The starting design was a nanobody directed at a DUF3958 family protein from Listeria fleischmannii, and it lay across a helical face of that target. Nothing was measured in a lab: a prediction model computed the structures, and its assessment of the interface decided each outcome.

Target sequence: MVTWQELHEEEREWVAKVENNEFVQWKIEEIKEEYADHFGRSLRFIQRLEEQFHGHHHPHIYHQAMEEMIHHSRDMVYDLEYMQENLKRENVRFRQELDDISHHKRIVSYQEERGSRL

Starting nanobody: QVQLVETGGGLVQAGGSLRLSCAASGSTSSINRVGWFRQAPGKEREFVATIFTEIGSTYYADSVKGRFTISRDNGKNMVYLQMHSLKPEDTAIYYCAAGRRLSSSSAEYYDYWGQGTQVTVSS

Predicted complex (target, then binder):
């Protein structure tokens, strides 16, 4: 037999889960923006080096470095976007659980009120 | 049905400080975050800061990190935005906003908005 107080405590736990999920979503978006800025600056720097040293013994080293950076950047962005997609699905599940608990809490509140007024 | 009222706006010199307050009333039990937004003339409204009601975590726009601090009082009905090192670029109407946990799956969506308070930073 579930009491109002037990449901209330569970409700607070789910509220915290929703809030943590949303906070992590904000942090991942911040990380994506910071990474994109850093990657862009780094790529332009290597392009500038390639232009300055074109015709040296190993000009392909700069091209290879740029290719490696692009590959790793794509992997990083893909991983971050995959995490965001999972967090969004998780958010929907958590909100549904919270809505269900809130509903159950209202039902139990009505039942306990009737019992107390006997 | 939440009502939000901002206070504390005004005119301040560059480098100065100001504290905005947001009073929430009504059916506040479903609010999971409270935040501040601002809109300068001719610009789109932009995010400033938010605080989560249960866990207390905070998040700031890059443009205000280290200068602004969002906080809540012990009663949880007041949210503050402490602004330091103000710049002319901070001039805007500042809005308090509150988001419900059941109205959207987006962290950026806010259901309730105050009327705004003017902050003017003179050079």
């Amino acid at each position: 037999m579930v009491t109002w107080q037990e449901l209330h405590e569970e409700e607070r736990e789910w509220v915290a889960k929703v809030e943590n999920n949303e906070f992590v979503q904000w942090k991942i978006e911040e990380i994506k923006e910071e990474y994109a800025d850093h990657f862009g600056r780094s790529l332009r720097f290597i392009q500038r080096l390639e232009e300055q040293f074109h015709g040296h013994h190993h000009p392909h080293i700069y091209h290879q470095a740029m290719e490696e950076m692009i590959h790793h950047s794509r992997d990083m962005v893909y991983d971050l976007e995959y995490m965001q997609e999972n967090l969004k699905r998780e958010n929907v599940r958590f909100r549904q659980e919270l809505d269900d608990i809130s509903h159950h809490k209202r039902i139990v509140s009505y039942q306990e009120e009737r019992g107390s007024r006997l | 049905q939440v009502q939000l009222v901002e206070t504390g706006g005004g005119l301040v010199q560059a480098g100065g400080s100001l504290r905005l307050s947001c009073a929430a009333s009504g059916s506040t039990s479903s609010i999971n975050r409270v935040g501040w937004f601002r809109q300068a003339p001719g610009k789109e409204r932009e995010f400033v800061a938010t605080i989560f009601t249960e866990i207390g975590s905070t998040y700031y726009a890059d443009s205000v990190k280290g200068r602004f601090t969002i906080s809540r009082d012990n009663g949880k009905n007041m949210v503050y935005l402490q602004m330091h090192s103000l710049k002319p670029e901070d001039t805007a109407i500042y809005y308090c906003a509150a988001g419900r946990r059941l109205s959207s799956s987006s962290a950026e969506y806010y259901d309730y908005w105050g009327q705004g308070t003017q902050v003017t930073v003179s050079s």

Residues are numbered sequentially along each chain, not by an antibody scheme. In CDR2, the binder's F52 rested on target E19, E22 and F23, while T53 and the backbones of E54 and I55 hydrogen-bonded to E19. Binder E54 also formed a salt bridge with target R12, and binder Y59 covered target W26, K27 and E30. From CDR1, N32 and R33 engaged the target's E22. In CDR3, R101 reached target E11, V15, R95 and L98, and A107 sat against target E22 and W26.

Each step made one or more swaps in the template, meaning the best design so far, and was compared with it.

The first step, F52I/Y110Q, came out far behind in the prediction. Binder F52 had lain across target E19, E22 and F23, whereas Y110 in CDR3 had only grazed target W26. The variant could not be placed reliably on the target, so there were no new contacts to read. The lost ring at 52 was the likelier cause given its central position, but this step could not separate the swaps. Neither was kept.

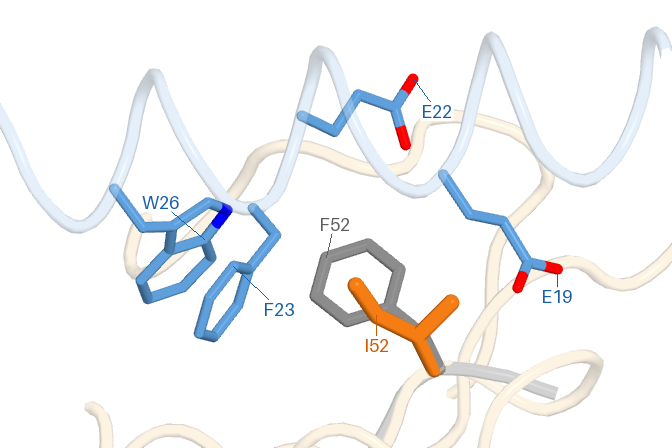
F52I, with the variant laid onto the template's pose near target E19, E22, F23 and W26, showing the old side chain in gray, the new one in orange and target residues in blue. These views use one predicted model apiece and draw its polar contacts as dashes; a bond that most other predictions lack is treated as absent in the text.

With Y59R, computed binding went down. The CDR2 tyrosine had packed against target W26, K27 and E30, and the arginine variant had no dependable pose. Arginine might have paired with E30, but it would also have brought a positive charge close to K27 and replaced a broad ring beside W26 with a flexible, polar chain. The template kept its tyrosine.

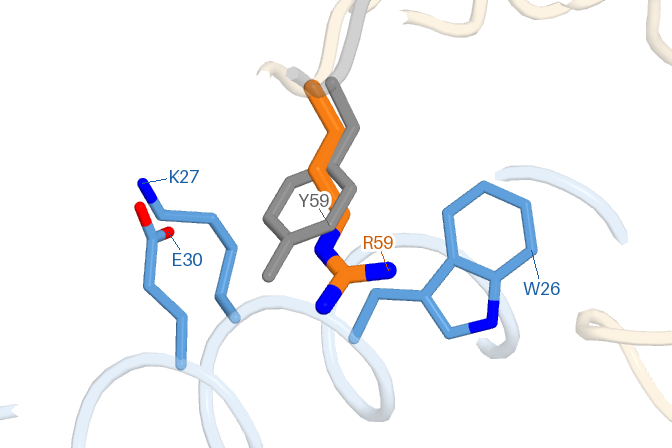
Y59R beside target W26, K27 and E30.

T53G was predicted to impair binding severely and was dropped. The threonine had hydrogen-bonded to target E19, and with glycine the model found no convincing placement. Glycine removes the whole side chain and frees the backbone, so either the missing bond or a looser CDR2 could have been responsible.

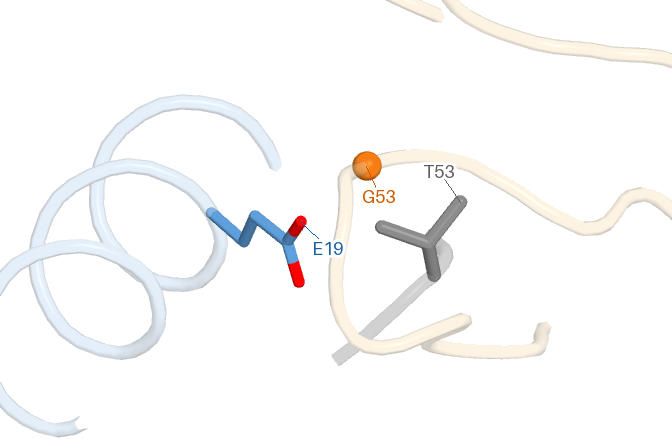
T53G near target E19.

Predicted affinity rose with T53I, which became the template. Isoleucine gave up the hydrogen bond and only brushed target E19, and binder S104 lost its backbone hydrogen bond to target R95, so the contacts did not explain the gain. The threonine hydroxyl was evidently dispensable. Threonine and isoleucine both branch at the beta carbon, which glycine lacks, suggesting that this position helped shape the loop carrying F52, E54 and I55.

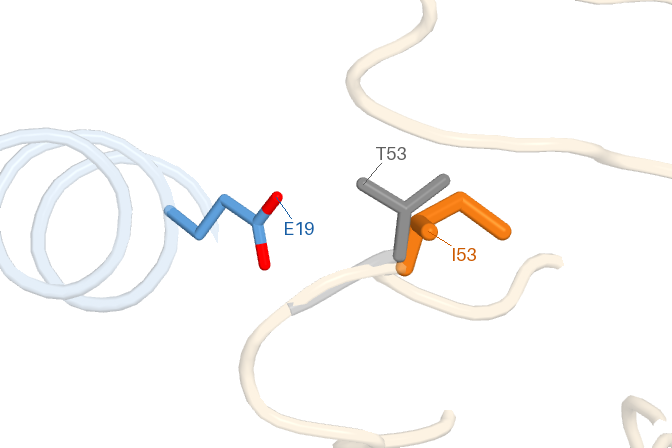
T53I next to target E19.

For E54M/R101E, predicted affinity was much lower. In the template, binder E54 had formed a salt bridge with target R12, packed on V15 and A16, and bonded through its backbone to E19. Binder R101 had packed on target V15 and L98, with a backbone hydrogen bond to R95. No trustworthy pose emerged for the variant. Methionine could not replace the salt bridge, and glutamate at 101 would have put a negative charge near the target's E11. Either could have hurt, and both were discarded.

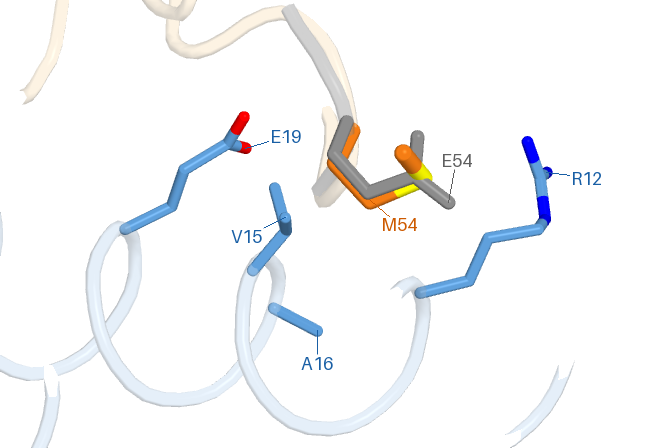
E54M with target R12, V15, A16 and E19.

T50F/T58W sent computed binding sharply down. Both new CDR2 rings made the same contacts as the threonines they replaced, F50 packing on target W26 and W58 just grazing target F23. Nearby, framework F47 lost its contact with W26 and binder Y59 lost its contact with target K27. Framework D62 moved away from the like-charged target E30, but that did not compensate. The added bulk may have pushed this part of the binder off the helix, and the threonines stayed.

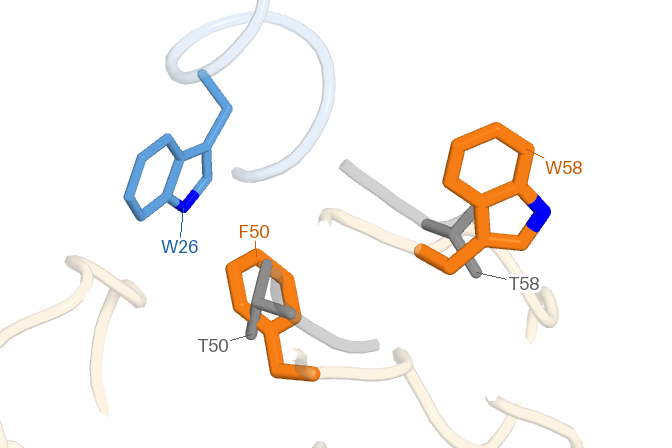
T50F and T58W around target W26.

R101F came out behind in the prediction and was not adopted. Phenylalanine still packed on target V15 and L98, but the backbone hydrogen bond to target R95 disappeared. Covering that hydrophobic patch was apparently not enough. Arginine offers a flexible nonpolar stem with a positive tip, which may have suited a patch bordered by the target's acidic E11.

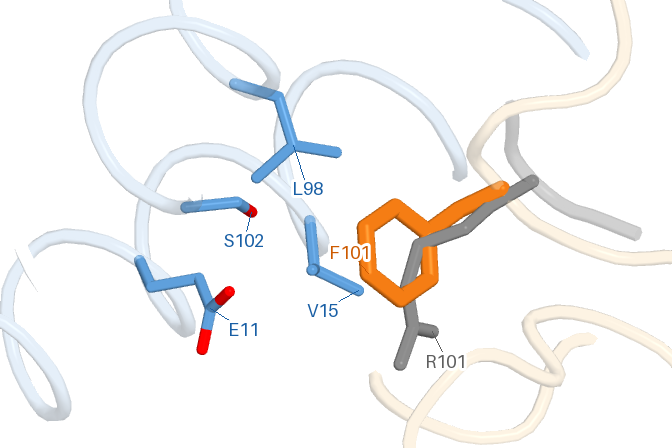
R101F among target E11, V15, L98 and S102.

Y59L/A107V was predicted to improve binding, and both swaps entered the template. Leucine at 59 packed on target F23 and W26, where tyrosine had covered W26, K27 and E30. In CDR3, valine at 107 kept alanine's contacts with target E22 and W26 and added Q25. Binder L102 gained packing on E22 and backbone hydrogen bonds to target E22 and R95. The framework drew away from target E30, losing both the K65 salt bridge and the unfavorable approach of D62. Moderately sized hydrophobic groups on either side of W26 plausibly seated the binder better, though neither swap was tested alone.

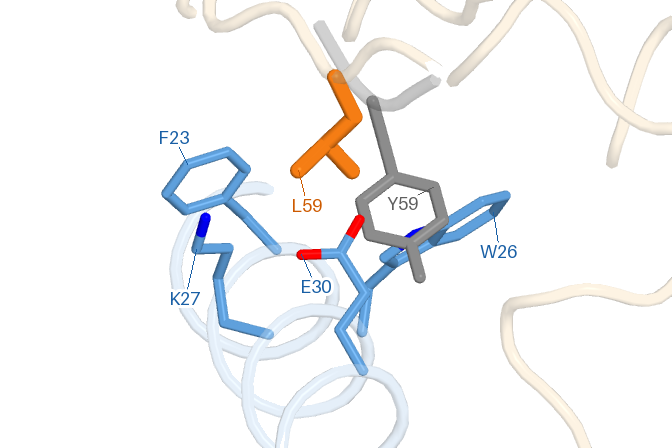
Y59L with target F23, W26, K27 and E30.

S105G left predicted affinity about where it was. The CDR3 serine had only skimmed target K88, and glycine made no consistent contact. A backbone hydrogen bond appeared between binder I53 and target E19 without any net benefit. The serine seemed to contribute little at this stage, and the template was unchanged.

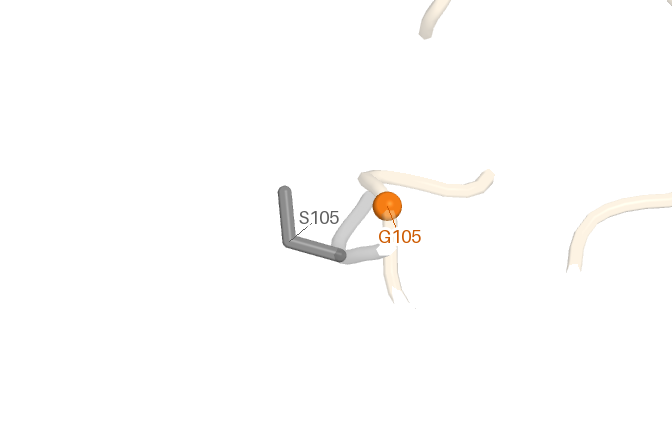
S105G, with no target residue close enough to be drawn.

F52I, made alone, came out far behind in the prediction and was rejected. The phenylalanine had again been lying on target E19, E22 and F23, and the isoleucine variant could not be docked with confidence. This showed that the swap could do the damage without Y110Q. Hydrophobicity alone did not suffice here, probably because a shorter, branched chain could not match the ring's flat surface against F23 and the stems of the glutamates.

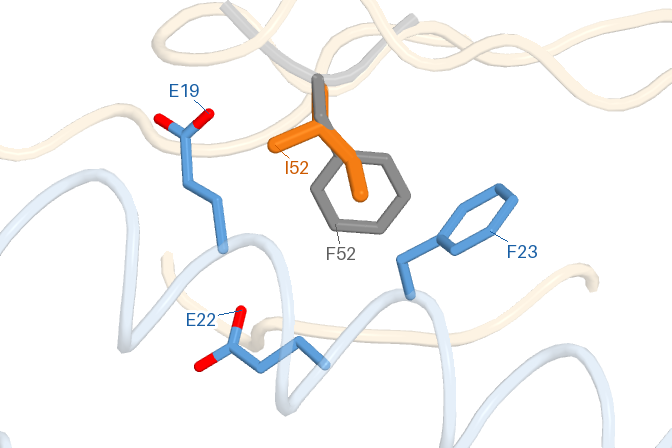
F52I, with the variant laid onto the template's pose beside target E19, E22 and F23.

With G99K, computed binding went up, and the lysine was carried forward. The CDR3 glycine had made no lasting target contact, whereas lysine formed a salt bridge with target E22, which binder R33 also engaged. Binder L102 and V107 came away from E22, L102 packed on target L98 and D99, and binder R101 gained packing on target V15. A charged partner probably suited E22 better than nonpolar neighbors did, and may have let the loop settle onto the adjacent patch.

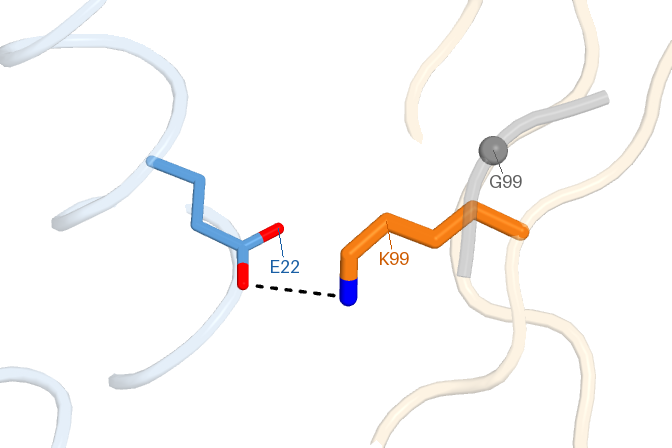
G99K and target E22.

E108W made no real difference to predicted affinity. Tryptophan packed on target W26, as the CDR3 glutamate had, and binder V107 picked up target Q25. However, binder K99 lost its salt bridge with target E22, R101 left target L98, and S105 lost a contact with E22. The larger ring seemed to trade one set of contacts for another, and it was not retained.

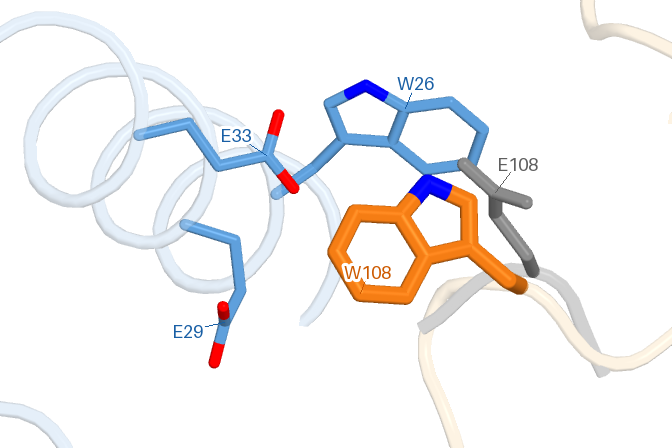
E108W near target W26, E29 and E33.

Computed binding held level with L102F. Phenylalanine reproduced the leucine's packing on target R95, L98 and D99, along with its backbone hydrogen bond to R95. Binder R33 gained packing on target W26 and binder S103 a backbone bond to R95, to no net effect. This CDR3 site appeared to accept either hydrophobic shape, and leucine remained.

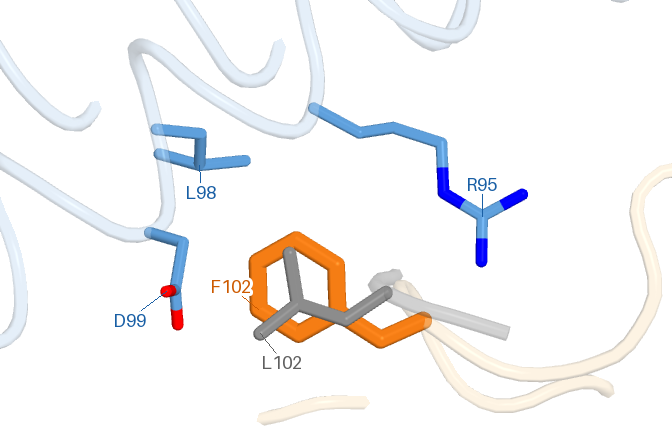
L102F against target R95, L98 and D99.

Predicted affinity fell with K99W/R101V. Tryptophan at 99 packed on target E22 and R95 but could not form lysine's salt bridge. Valine at 101 kept target L98, exchanged V15 for V18 and gained a backbone hydrogen bond to R95. Binder L102 lost its own bond to R95 and its packing on target D99, and binder S105 lost E22. Removing both positive charges from CDR3 probably weakened its match to this acidic surface, although each swap's share was unknown. Both were left out.

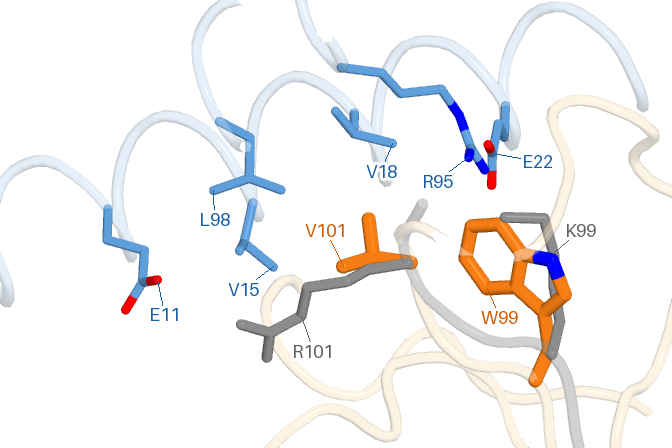
K99W and R101V with target E11, V15, V18, E22, R95 and L98.

V107W/E108K came out roughly even in the prediction, so the template stood. Both CDR3 positions still packed on target W26, and the tryptophan also reached target E29. Lysine formed no salt bridge despite the nearby acidic residues. This edge of the interface seemed tolerant of size and charge, though opposing effects of the swaps could have canceled.

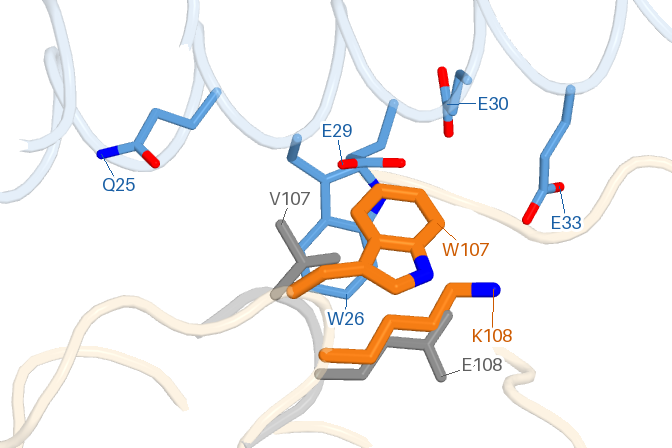
V107W and E108K beside target Q25, W26, E29, E30 and E33.

The best design overall carried T53I/Y59L/G99K/A107V. Its predicted affinity was much higher than that of the starting nanobody, and its interface was modelled with confidence.

Final nanobody: QVQLVETGGGLVQAGGSLRLSCAASGSTSSINRVGWFRQAPGKEREFVATIFIEIGSTLYADSVKGRFTISRDNGKNMVYLQMHSLKPEDTAIYYCAAKRRLSSSSVEYYDYWGQGTQVTVSS

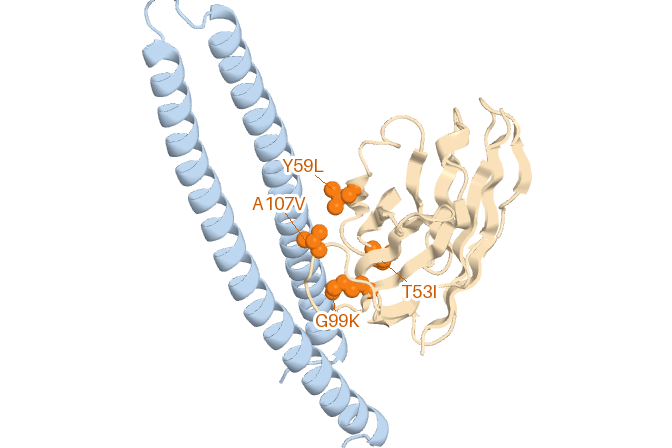
The whole final complex, with the target in pale blue, the binder in pale orange and the side chains that differ from the start as orange spheres.

The predictions favored a binder that covered the target's helix from R12 to K27, with CDR3 extending onto R95, L98 and D99. In CDR2, that meant an aromatic ring at 52 against target E19, E22 and F23, and a branched side chain at 53, preferably isoleucine. The backbones of binder E54 and I55 bonded to target E19, and E54 paired with target R12, although that pairing was never tested alone. Target E22 was best served by polar and positive partners, namely binder N32, R33 and K99. The patch around target V15 and L98 favored arginine at binder position 101, with leucine or phenylalanine beside it at 102. Around target F23 and W26, leucine at 59 together with valine at 107 did well, and further bulk at 107 or 108 brought no computed gain.

The changes to avoid, by these predictions, were isoleucine at 52, glycine at 53, arginine at 59 and large rings at both 50 and 58. Every variant that replaced the binder's R101, alone or with another swap, also came out behind.